# An antibody Fv against an archaeal protein-L-isoaspartate O-methyltransferase

Target sequence: MRSNLDLIAHLFDAGYADARIAEAMRKVDRAQFVPASLTPNAYIDSPLPIGHGQTISAPGVVALMSKLLDVKAGMTVLEIGSGSGYQAAILAELVGKRGKIITIERIEWLSAAAKSNCERAGYKNIEFIHGDGSKGYAKNAPYSRIIVTAAAREVPKALTAQLAEGGKLVIPVGQPYRQDLLVIDKLAGGVLKTERSIPVVFVPLIEGY

Starting Fv, numbered sequentially along each chain: VH: EVQLVESGGGLVQPGGSLRLSCAASGFNIREFSMHWVRQAPGKGLEWVGLIYLYKGEIIYDPKFQDRATISADNSKNTAYLQMNSLRAEDTAVYYCARIDLSVLAYWGQGTLVTVSS VL: DIQMTQSPSSLSASVGDRVTITCRASRDISDQLNWYQQKPGKAPKVLIYYTDILFEGVPSRFSGSGSGTDYTLTISSLQPEDFATYYCLQNREGPQTFGQGTKVEIK

The two are predicted to dock like this:
């Protein structure tokens, strides 16, 4: 794909994005979230390196996870793993100005880069936290939606505890070379229901976070 | 401020019926599951059921499902428990409660139902 | 239905004592266990949710632990205001079920 519009049209035609996800992604130019040296490759549906062993997720994965998460306007959403800020910016479009995104990144320089990228793109409703995302962020709990963008061996207890009744958590869980994308609903009375969506491959944990 | 106020308790004869009300303020009852819990004198707590208007769900403990009806009127911000075919063992304080963080965090003061001939 | 067995049913203790109350579930409840305190004539008050998370405003002398089917509430140094009845509740599955309660009395 040669443009953001071409990329989004492809994701819509392939079924990774619905109309609402596609509209949000059209407003978030992926080229603004990759290193300048990779701008010619920004619109390929593939992960791209963003430095120090870290990657920006493939646009198709971002679209699919956003669709599964089912974000509504006005929600407060927790993201674990800010990355470049691309997913956070798309979530900010979906929740609108009355909503709020909390995004946690363990790697300090990456958290600062994600903040810079999102501020340059004009987003004012994203709070960037440098810290251990496996403990969630209790200050703003409960969250209507929680998304985890790094592989986990198991679902962190803190995230299910901080999920609001009626909320959804989307998280890749499994072994380093094979994960399933789980969708966890918190039903009436706090009962948890877990569904396996699709197999995915997230990069295994790399030493030196 | 979240508040829950139960009403409609009182003395009834065996075989009678009552409708208990839970008037809520400080939040919209559509957004949270609303639970009924009872406690017979000198006994433990017993979960009766819930209503979750957002999903249109009503869930009962099977012990009560033939005799209890949980409902709500969102326009009055009020949940209800209708109990029919009352027996002496239904004598209890009836509480309503609202969930927060997967726990019944907010409770009313309770309303006493006494079933006696 | 998941049955909750709470023990002991009552205990006597002195101010300053360490008190331990247990709940056993008939099946794995995956840490979805909550603890409540109730004083006579009052509604229950939440202490702990999700096994070991203190609810807002609860003193740190209260703690919870456990996993699977076995769960524990601990009061590290009993205070005069802690003489009450304590209940566990599972919300892993509906119907939600309470333990039968533990009455903590002054010795």
């Amino acid at each position: 794909m040669r443009s953001n519009l071409d990329l989004i049209a492809h994701l819509f035609d392939a079924g990774y994005a619905d109309a609402r996800i596609a509209e949000a992604m059209r407003k978030v130019d992926r080229a603004q979230f990759v290193p300048a040296s990779l701008t010619p490759n920004a619109y390929i549906d593939s992960p791209l390196p963003i430095g120090h062993g870290q990657t920006i997720s493939a646009p198709g994965v971002v679209a699919l996870m956003s669709k599964l998460l089912d974000v509504k306007a006005g929600m407060t959403v927790l993201e674990i793993g800010s990355g470049s800020g691309y997913q956070a910016a798309i979530l900010a479009e979906l929740v609108g100005k009355r909503g709020k995104i909390i995004t946690i990144e363990r790697i300090e320089w990456l958290s600062a880069a994600a903040k810079s990228n999102c501020e340059r793109a004009g987003y004012k409703n994203i709070e960037f936290i440098h810290g251990d995302g496996s403990k969630g962020y209790a200050k703003n709990a409960p969250y209507s939606r929680i998304i985890v963008t790094a592989a986990a061996r198991e679902v962190p207890k803190a995230l299910t505890a901080q999920l609001a009744e009626g909320g959804k958590l989307v998280i890749p869980v499994g072994q380093p070379y094979r994960q399933d994308l789980l969708v966890i609903d918190k039903l009436a009375g706090g009962v948890l229901k877990t569904e396996r969506s699709i197999p995915v491959v997230f990069v295994p944990l790399i030493e030196g976070y | 401020e979240v508040q829950l106020v139960e009403s409609g308790g009182g003395l009834v004869q065996p075989g009678g019926s009552l409708r208990l009300s839970c008037a809520a303020s400080g939040f919209n009852i559509r957004e949270f599951s609303m639970h009924w819990v009872r406690q017979a004198p000198g006994k433990g707590l017993e979960w009766v059921g819930l209503i979750y208007l957002y999903k249109g769900e009503i869930i009962y403990d099977p012990k009560f499902q033939d005799r209890a009806t949980i409902s709500a009127d969102n326009s009055k911000n009020t949940a209800y428990l209708q109990m029919n075919s009352l027996r002496a063992e239904d004598t209890a304080v009836y509480y309503c409660a609202r969930i927060d963080l997967s726990v019944l965090a907010y409770w009313g003061q309770g309303t006493l139902v006494t079933v006696s001939s | 239905d998941i049955q909750m067995t709470q023990s002991p049913s009552s205990l006597s203790a002195s101010v300053g004592d360490r008190v331990t109350i247990t709940c056993r579930a008939s099946r794995d409840i995956s840490d979805q266990l909550n603890w409540y305190q109730q004083k006579p004539g009052k509604a229950p008050k939440v202490l702990i949710y999700y096994t070991d998370i203190l609810f807002e405003g609860v003193p740190s002398r209260f703690s919870g632990s456990g996993s699977g089917t076995d769960y524990t509430l601990t009061i590290s140094s009993l205070q005069p205001e802690d003489f009450a009845t304590y209940y566990c509740l599972q919300n892993r599955e509906g119907p939600q079920t309470f333990g039968q309660g533990t009455k903590v009395e002054i010795k």

All structures and binding changes described here were computed, with none measured in the laboratory.

## The heavy-chain loops

The first trial made heavy-chain L101Y in CDR-H3, where leucine packed against target Pro142. With tyrosine in place, predicted binding stayed level. The ring kept that contact, added packing on target Ala141 and hydrogen-bonded to its backbone. These additions brought no evident benefit, and the starting design remained the incumbent.

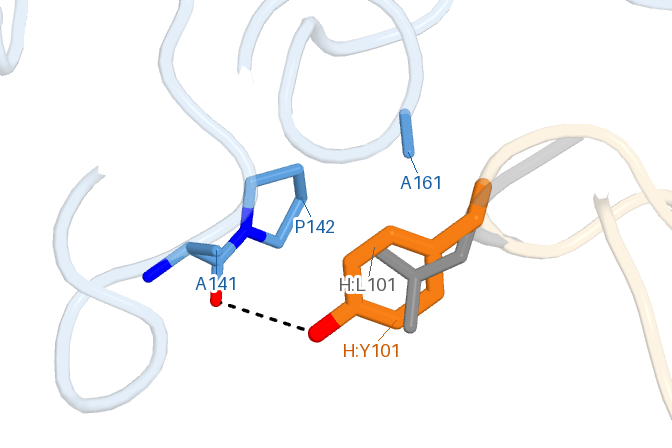
Heavy-chain L101Y near target Ala141, Pro142 and Ala161, with the old side chain gray, the new one orange and target residues blue. Here and below, any dashes link polar atoms that lie close in one sampled model; the description keeps to bonds found in a majority of the models.

Heavy-chain S102D replaced a neighbouring serine that hydrogen-bonded to target Lys186. The computed consequence for complex formation was negligible, and the mutation was not kept. Aspartate formed a salt bridge with the lysine, but the cost of stripping water from two charges may have offset their attraction.

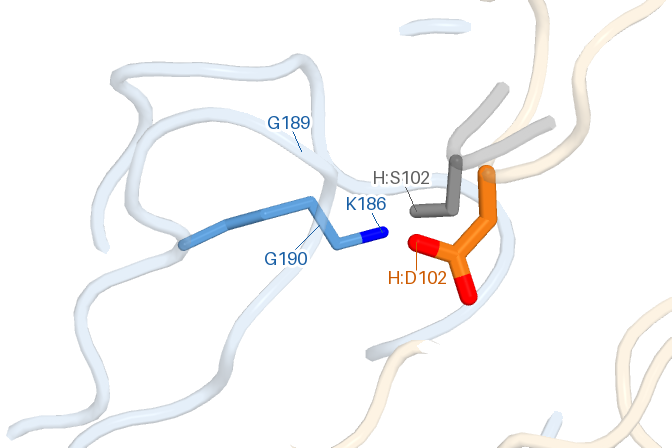
Heavy-chain S102D with target Lys186, Gly189 and Gly190.

Heavy-chain S33A removed the hydroxyl from a CDR-H1 serine that hydrogen-bonded to Glu165 in a target loop, through both side-chain and backbone interactions. This was a large loss for predicted binding and was rejected. The variant could not be placed reliably on the target. Since alanine cannot donate a side-chain hydrogen bond, the hydroxyl probably served as an anchor.

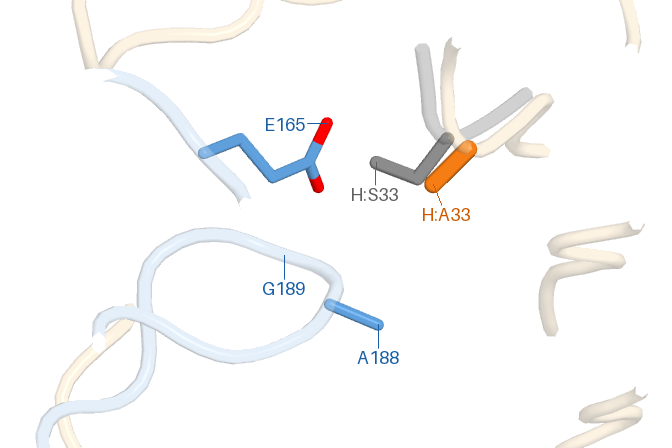
Heavy-chain S33A, laid onto the incumbent's pose, with target Glu165, Ala188 and Gly189.

Heavy-chain Y52F altered a CDR-H2 ring that rested on target Glu165 and Ala188. When it was introduced, modelled binding improved, and the variant became the incumbent. Phenylalanine kept both contacts, while heavy-chain Leu101 lost its packing on target Pro142. Shedding a hydroxyl that had no partner on the target may have made the ring easier to bury, though the contacts alone did not explain the gain.

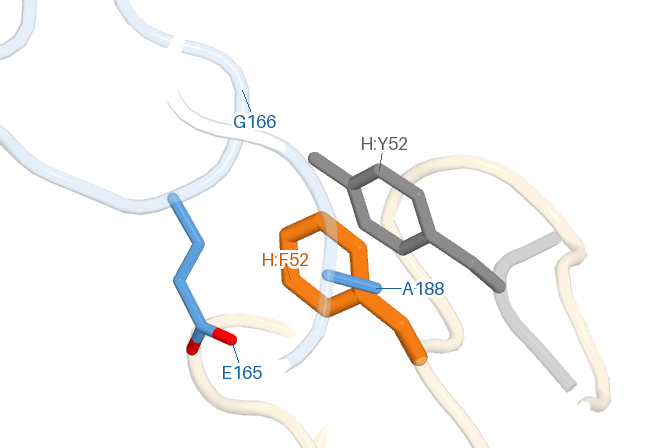
Heavy-chain Y52F with target Glu165, Gly166 and Ala188.

## Around the target's strand from Gly190 to Leu192

The binder was next altered by light-chain G94L in CDR-L3, where glycine only grazed target Val191. Its predicted grip tightened, and the mutation was carried forward. Leucine packed on the valine, probably covering a hydrophobic surface that glycine had no side chain to reach.

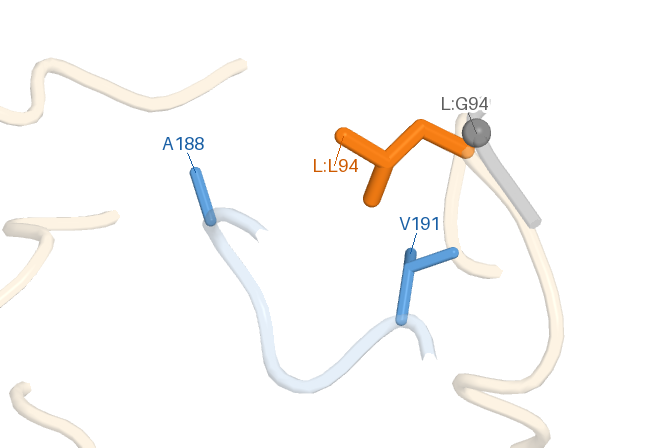
Light-chain G94L with target Ala188 and Val191.

Heavy-chain S102R returned to the serine bonded to target Lys186. With arginine in place, predicted binding fell, and the incumbent stood. The long side chain packed on target Thr160, Ala161, Lys186 and Leu192 and hydrogen-bonded to the Gly190 backbone, but it also put a positive charge beside the lysine.

Elsewhere, heavy-chain Ser33 and Phe52 gained contacts with target Gly189 and Gly166, respectively. However, light-chain Gln32 lost its hold on target Gly190 and Leu192, and light-chain Tyr49 left target Ala161. Repulsion and displacement of the light chain's contacts probably outweighed the new packing.

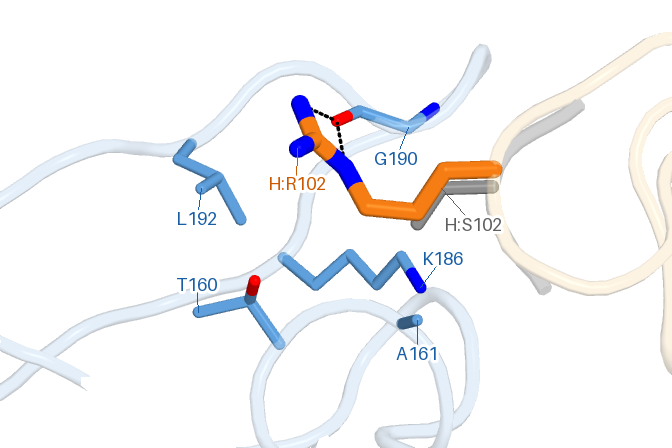
Heavy-chain S102R with target Thr160, Ala161, Lys186, Gly190 and Leu192.

Light-chain Q32H changed that CDR-L1 glutamine, which hydrogen-bonded to the target's Gly190 backbone and packed on Leu192. It made no real difference to computed complex formation and was set aside. Histidine kept the packing without the hydrogen bond. Heavy-chain Ser33 gained a bond to the target's Gly189 backbone as light-chain Asn91 lost one, and light-chain Tyr49 again left target Ala161. The glutamine's hydrogen bond thus appeared dispensable.

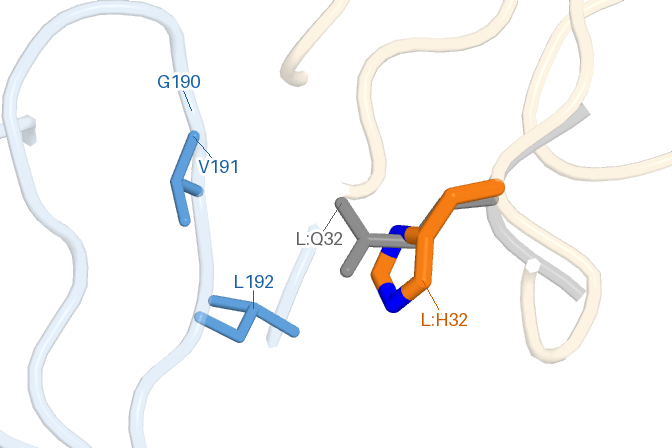
Light-chain Q32H with target Gly190, Val191 and Leu192.

The next trial combined heavy-chain S102A+V103A with light-chain R92Y. The serine bonded to target Lys186, the valine had no persistent target contact, and the arginine brushed target Val191 and Leu192. Together the mutations were a gain for predicted binding, and all three entered the incumbent.

The new side chains touched little: heavy-chain Ala102 grazed target Ala161, heavy-chain Ala103 made no lasting contact, and light-chain Tyr92 grazed target Val191. Heavy-chain Ser33 gained a hydrogen bond to the target's Gly189 backbone. The loops may have settled more favorably, but no single mutation could be credited. The serine's bond to the lysine was evidently not required.

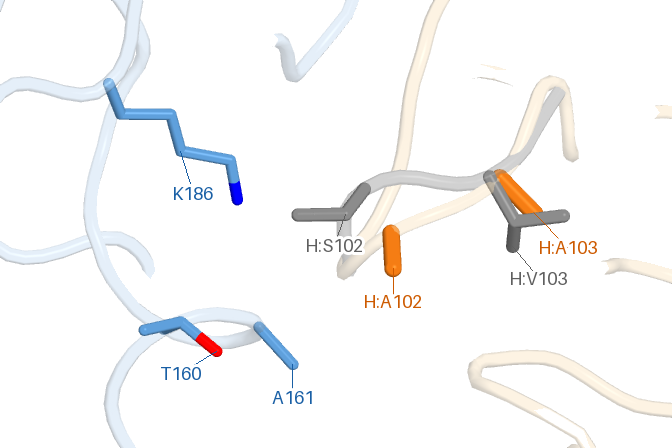
Heavy-chain S102A+V103A with target Thr160, Ala161 and Lys186.

## The target's helix and neighbouring loops

Heavy-chain M34I+I99L+L101Y followed. Met34 had no stable contact with the target, and Ile99 packed on target Glu165 and Gly189. Leu101 by now lay against Ala161 and Gln162 in the target's helix and made a backbone hydrogen bond with target Lys186. The combination left modelled binding essentially unchanged and was not adopted. Each replacement reproduced its predecessor's contacts, or lack of them, suggesting some latitude in side-chain shape.

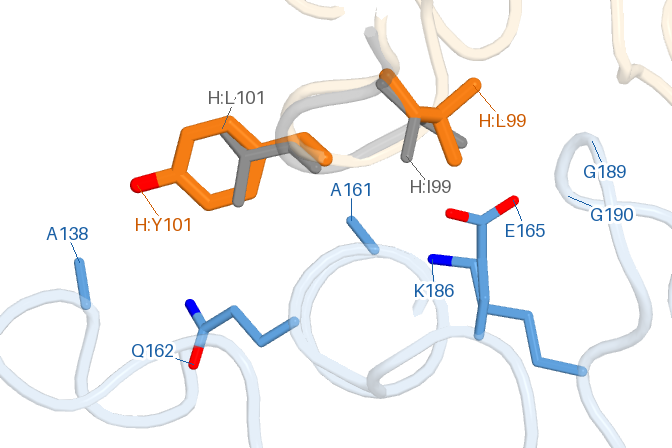
Heavy-chain I99L+L101Y with target Ala161, Gln162, Glu165, Lys186 and Gly189.

The binder was then altered by heavy-chain F52Y with light-chain I53F+N91F. The phenylalanine packed on target Glu165, Gly166 and Ala188, the isoleucine packed on target Lys157, and the asparagine hydrogen-bonded to the target's Gly189 backbone. The predicted grip loosened, so the incumbent was retained.

Heavy-chain Tyr52 now hydrogen-bonded to the backbone of target Glu165 and Gly166, light-chain Phe53 packed on target Lys157 and Ala158, and light-chain Phe91 exchanged the hydrogen bond for packing on target Gly190. Heavy-chain Ser33 also lost its bond to target Gly189, while heavy-chain Phe32 and Leu101 left target Pro142 and Ala161, respectively. Undoing the earlier Y52F and removing partners from the Gly189 backbone were both plausible costs, but the trial could not separate them.

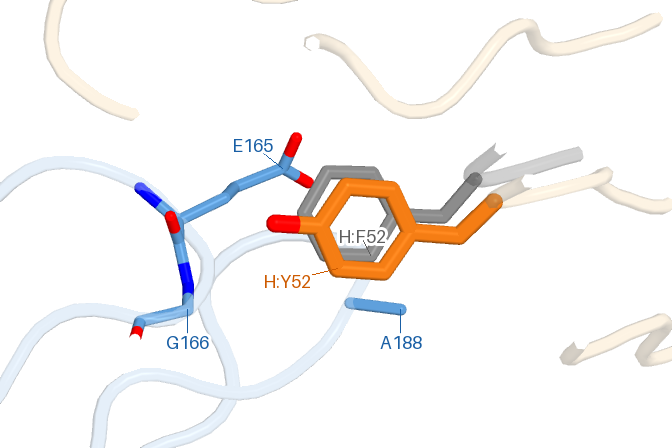
Heavy-chain F52Y with target Glu165, Gly166 and Ala188.

Heavy-chain S33N was combined with light-chain D31Y+D52Y. The serine bonded to target Glu165 and Gly189, and both aspartates formed salt bridges with target Lys157, on which Asp31 also packed. With these mutations in place, predicted binding fell steeply, and they were discarded. No trustworthy arrangement of the complex emerged. Losing the serine might have sufficed, given the alanine result, although removing both of the lysine's charge partners could also have contributed.

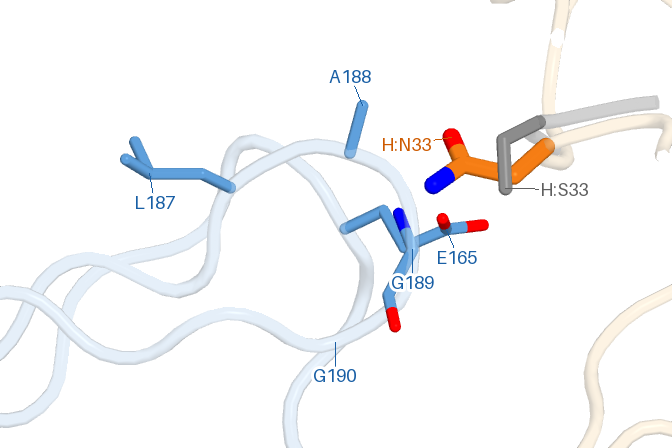
Heavy-chain S33N, laid onto the incumbent's pose, with target Glu165, Ala188 and Gly189.

Another trial joined heavy-chain F52G+L101F to light-chain Q32E. The phenylalanine covered target Glu165, Gly166 and Ala188, the leucine contacted target Ala161, Gln162 and Lys186, and the glutamine held target Gly190 and Leu192. The computed consequence was a large loss, and the incumbent stayed. The variant's position on the target was too uncertain to assign contacts. Deleting the ring at heavy-chain position 52 was a likely cause, since the other two positions had tolerated different substitutions, but it was never tested alone.

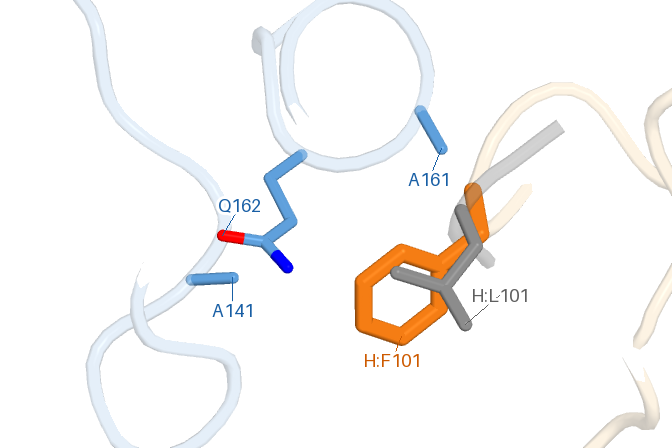
Heavy-chain L101F with target Ala141, Ala161 and Gln162.

## The target's turn from Ala188 to Gly190

Heavy-chain L50T shortened a CDR-H2 leucine that packed on target Ala188. This was a severe loss for predicted binding and was not kept. The modelling gave no dependable docked structure. Threonine, being shorter and more polar, probably could not supply the hydrophobic cover that leucine gave the alanine.

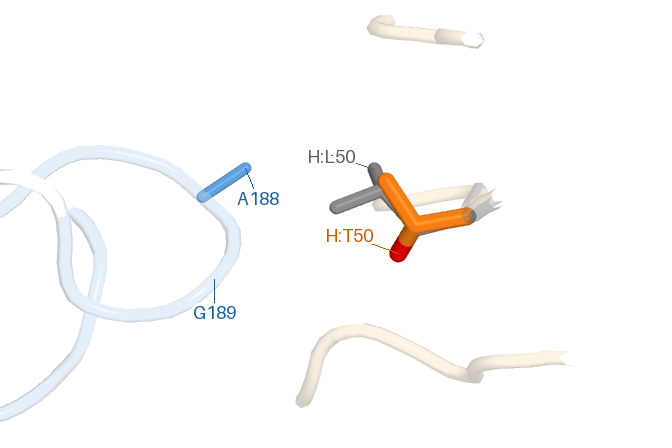
Heavy-chain L50T, laid onto the incumbent's pose, with target Ala188 and Gly189.

Heavy-chain I99L was tried alone, replacing the isoleucine that lay against target Glu165 and Gly189. Modelled binding was essentially unchanged, as was the incumbent. Leucine made the same contacts, suggesting that either branching pattern could fill this space.

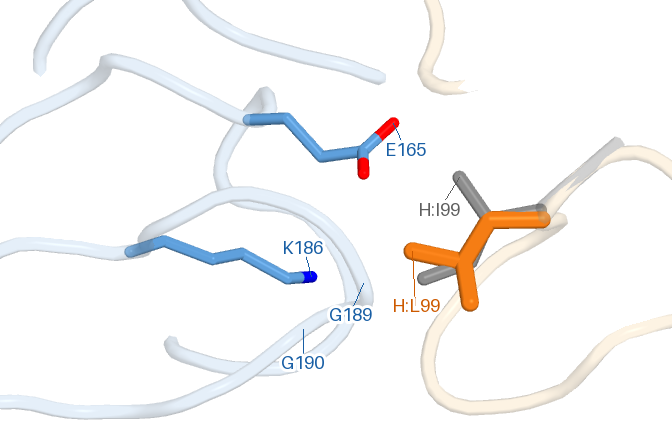
Heavy-chain I99L with target Glu165, Lys186, Gly189 and Gly190.

Light-chain Q32H was revisited in the current incumbent, where glutamine still bonded to target Gly190 and packed on Leu192. The predicted grip remained as it was, and glutamine was retained. Histidine again preserved only the packing, supporting the inference that the hydrogen bond added little.

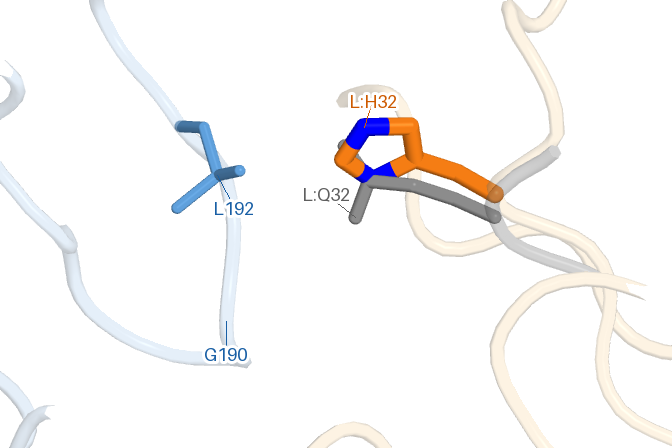
Light-chain Q32H with target Gly190 and Leu192.

## The whole interface

The best design carried heavy-chain Y52F+S102A+V103A and light-chain R92Y+G94L. It was predicted to bind far better than the starting Fv, with a confidently modelled interface.

Its sequence: VH: EVQLVESGGGLVQPGGSLRLSCAASGFNIREFSMHWVRQAPGKGLEWVGLIFLYKGEIIYDPKFQDRATISADNSKNTAYLQMNSLRAEDTAVYYCARIDLAALAYWGQGTLVTVSS VL: DIQMTQSPSSLSASVGDRVTITCRASRDISDQLNWYQQKPGKAPKVLIYYTDILFEGVPSRFSGSGSGTDYTLTISSLQPEDFATYYCLQNYELPQTFGQGTKVEIK

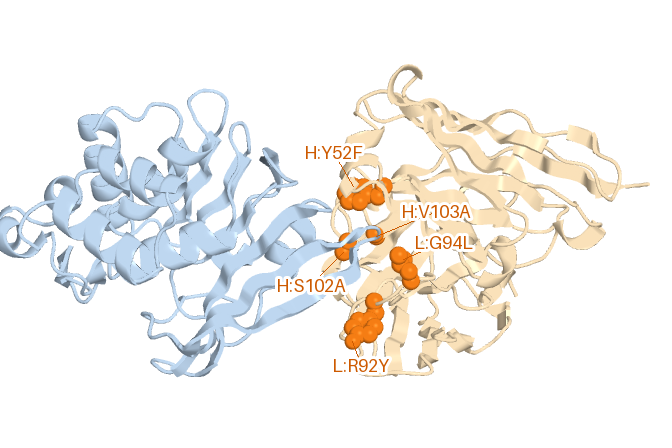
The final complex, with the target pale blue, the binder pale orange and side chains that differ from the start shown as orange spheres.

The predictions favored a binder that surrounded target Glu165 and the stretch from Ala188 to Val191. Heavy-chain position 33 called for serine, bonding to target Glu165 and Gly189, and heavy-chain position 50 for a hydrophobic side chain with leucine's reach toward target Ala188. Phenylalanine was preferred to tyrosine at heavy-chain position 52, and leucine to glycine at light-chain position 94, opposite target Val191.

The best design also kept light-chain Asn91 and Gln96 on the target's Gly189 backbone, light-chain Asp31 and Asp52 paired with target Lys157, and light-chain Tyr50 along the target's helix, though none was tested individually. There was more freedom at heavy-chain position 99 (isoleucine or leucine), heavy-chain position 101 (leucine or tyrosine) and light-chain position 32 (glutamine or histidine).

Heavy-chain position 102 accepted small or acidic residues. The predictions argued against a long, positive side chain there beside target Lys186, and against giving up the hydroxyl of heavy-chain Ser33 or the hydrophobic cover over target Ala188.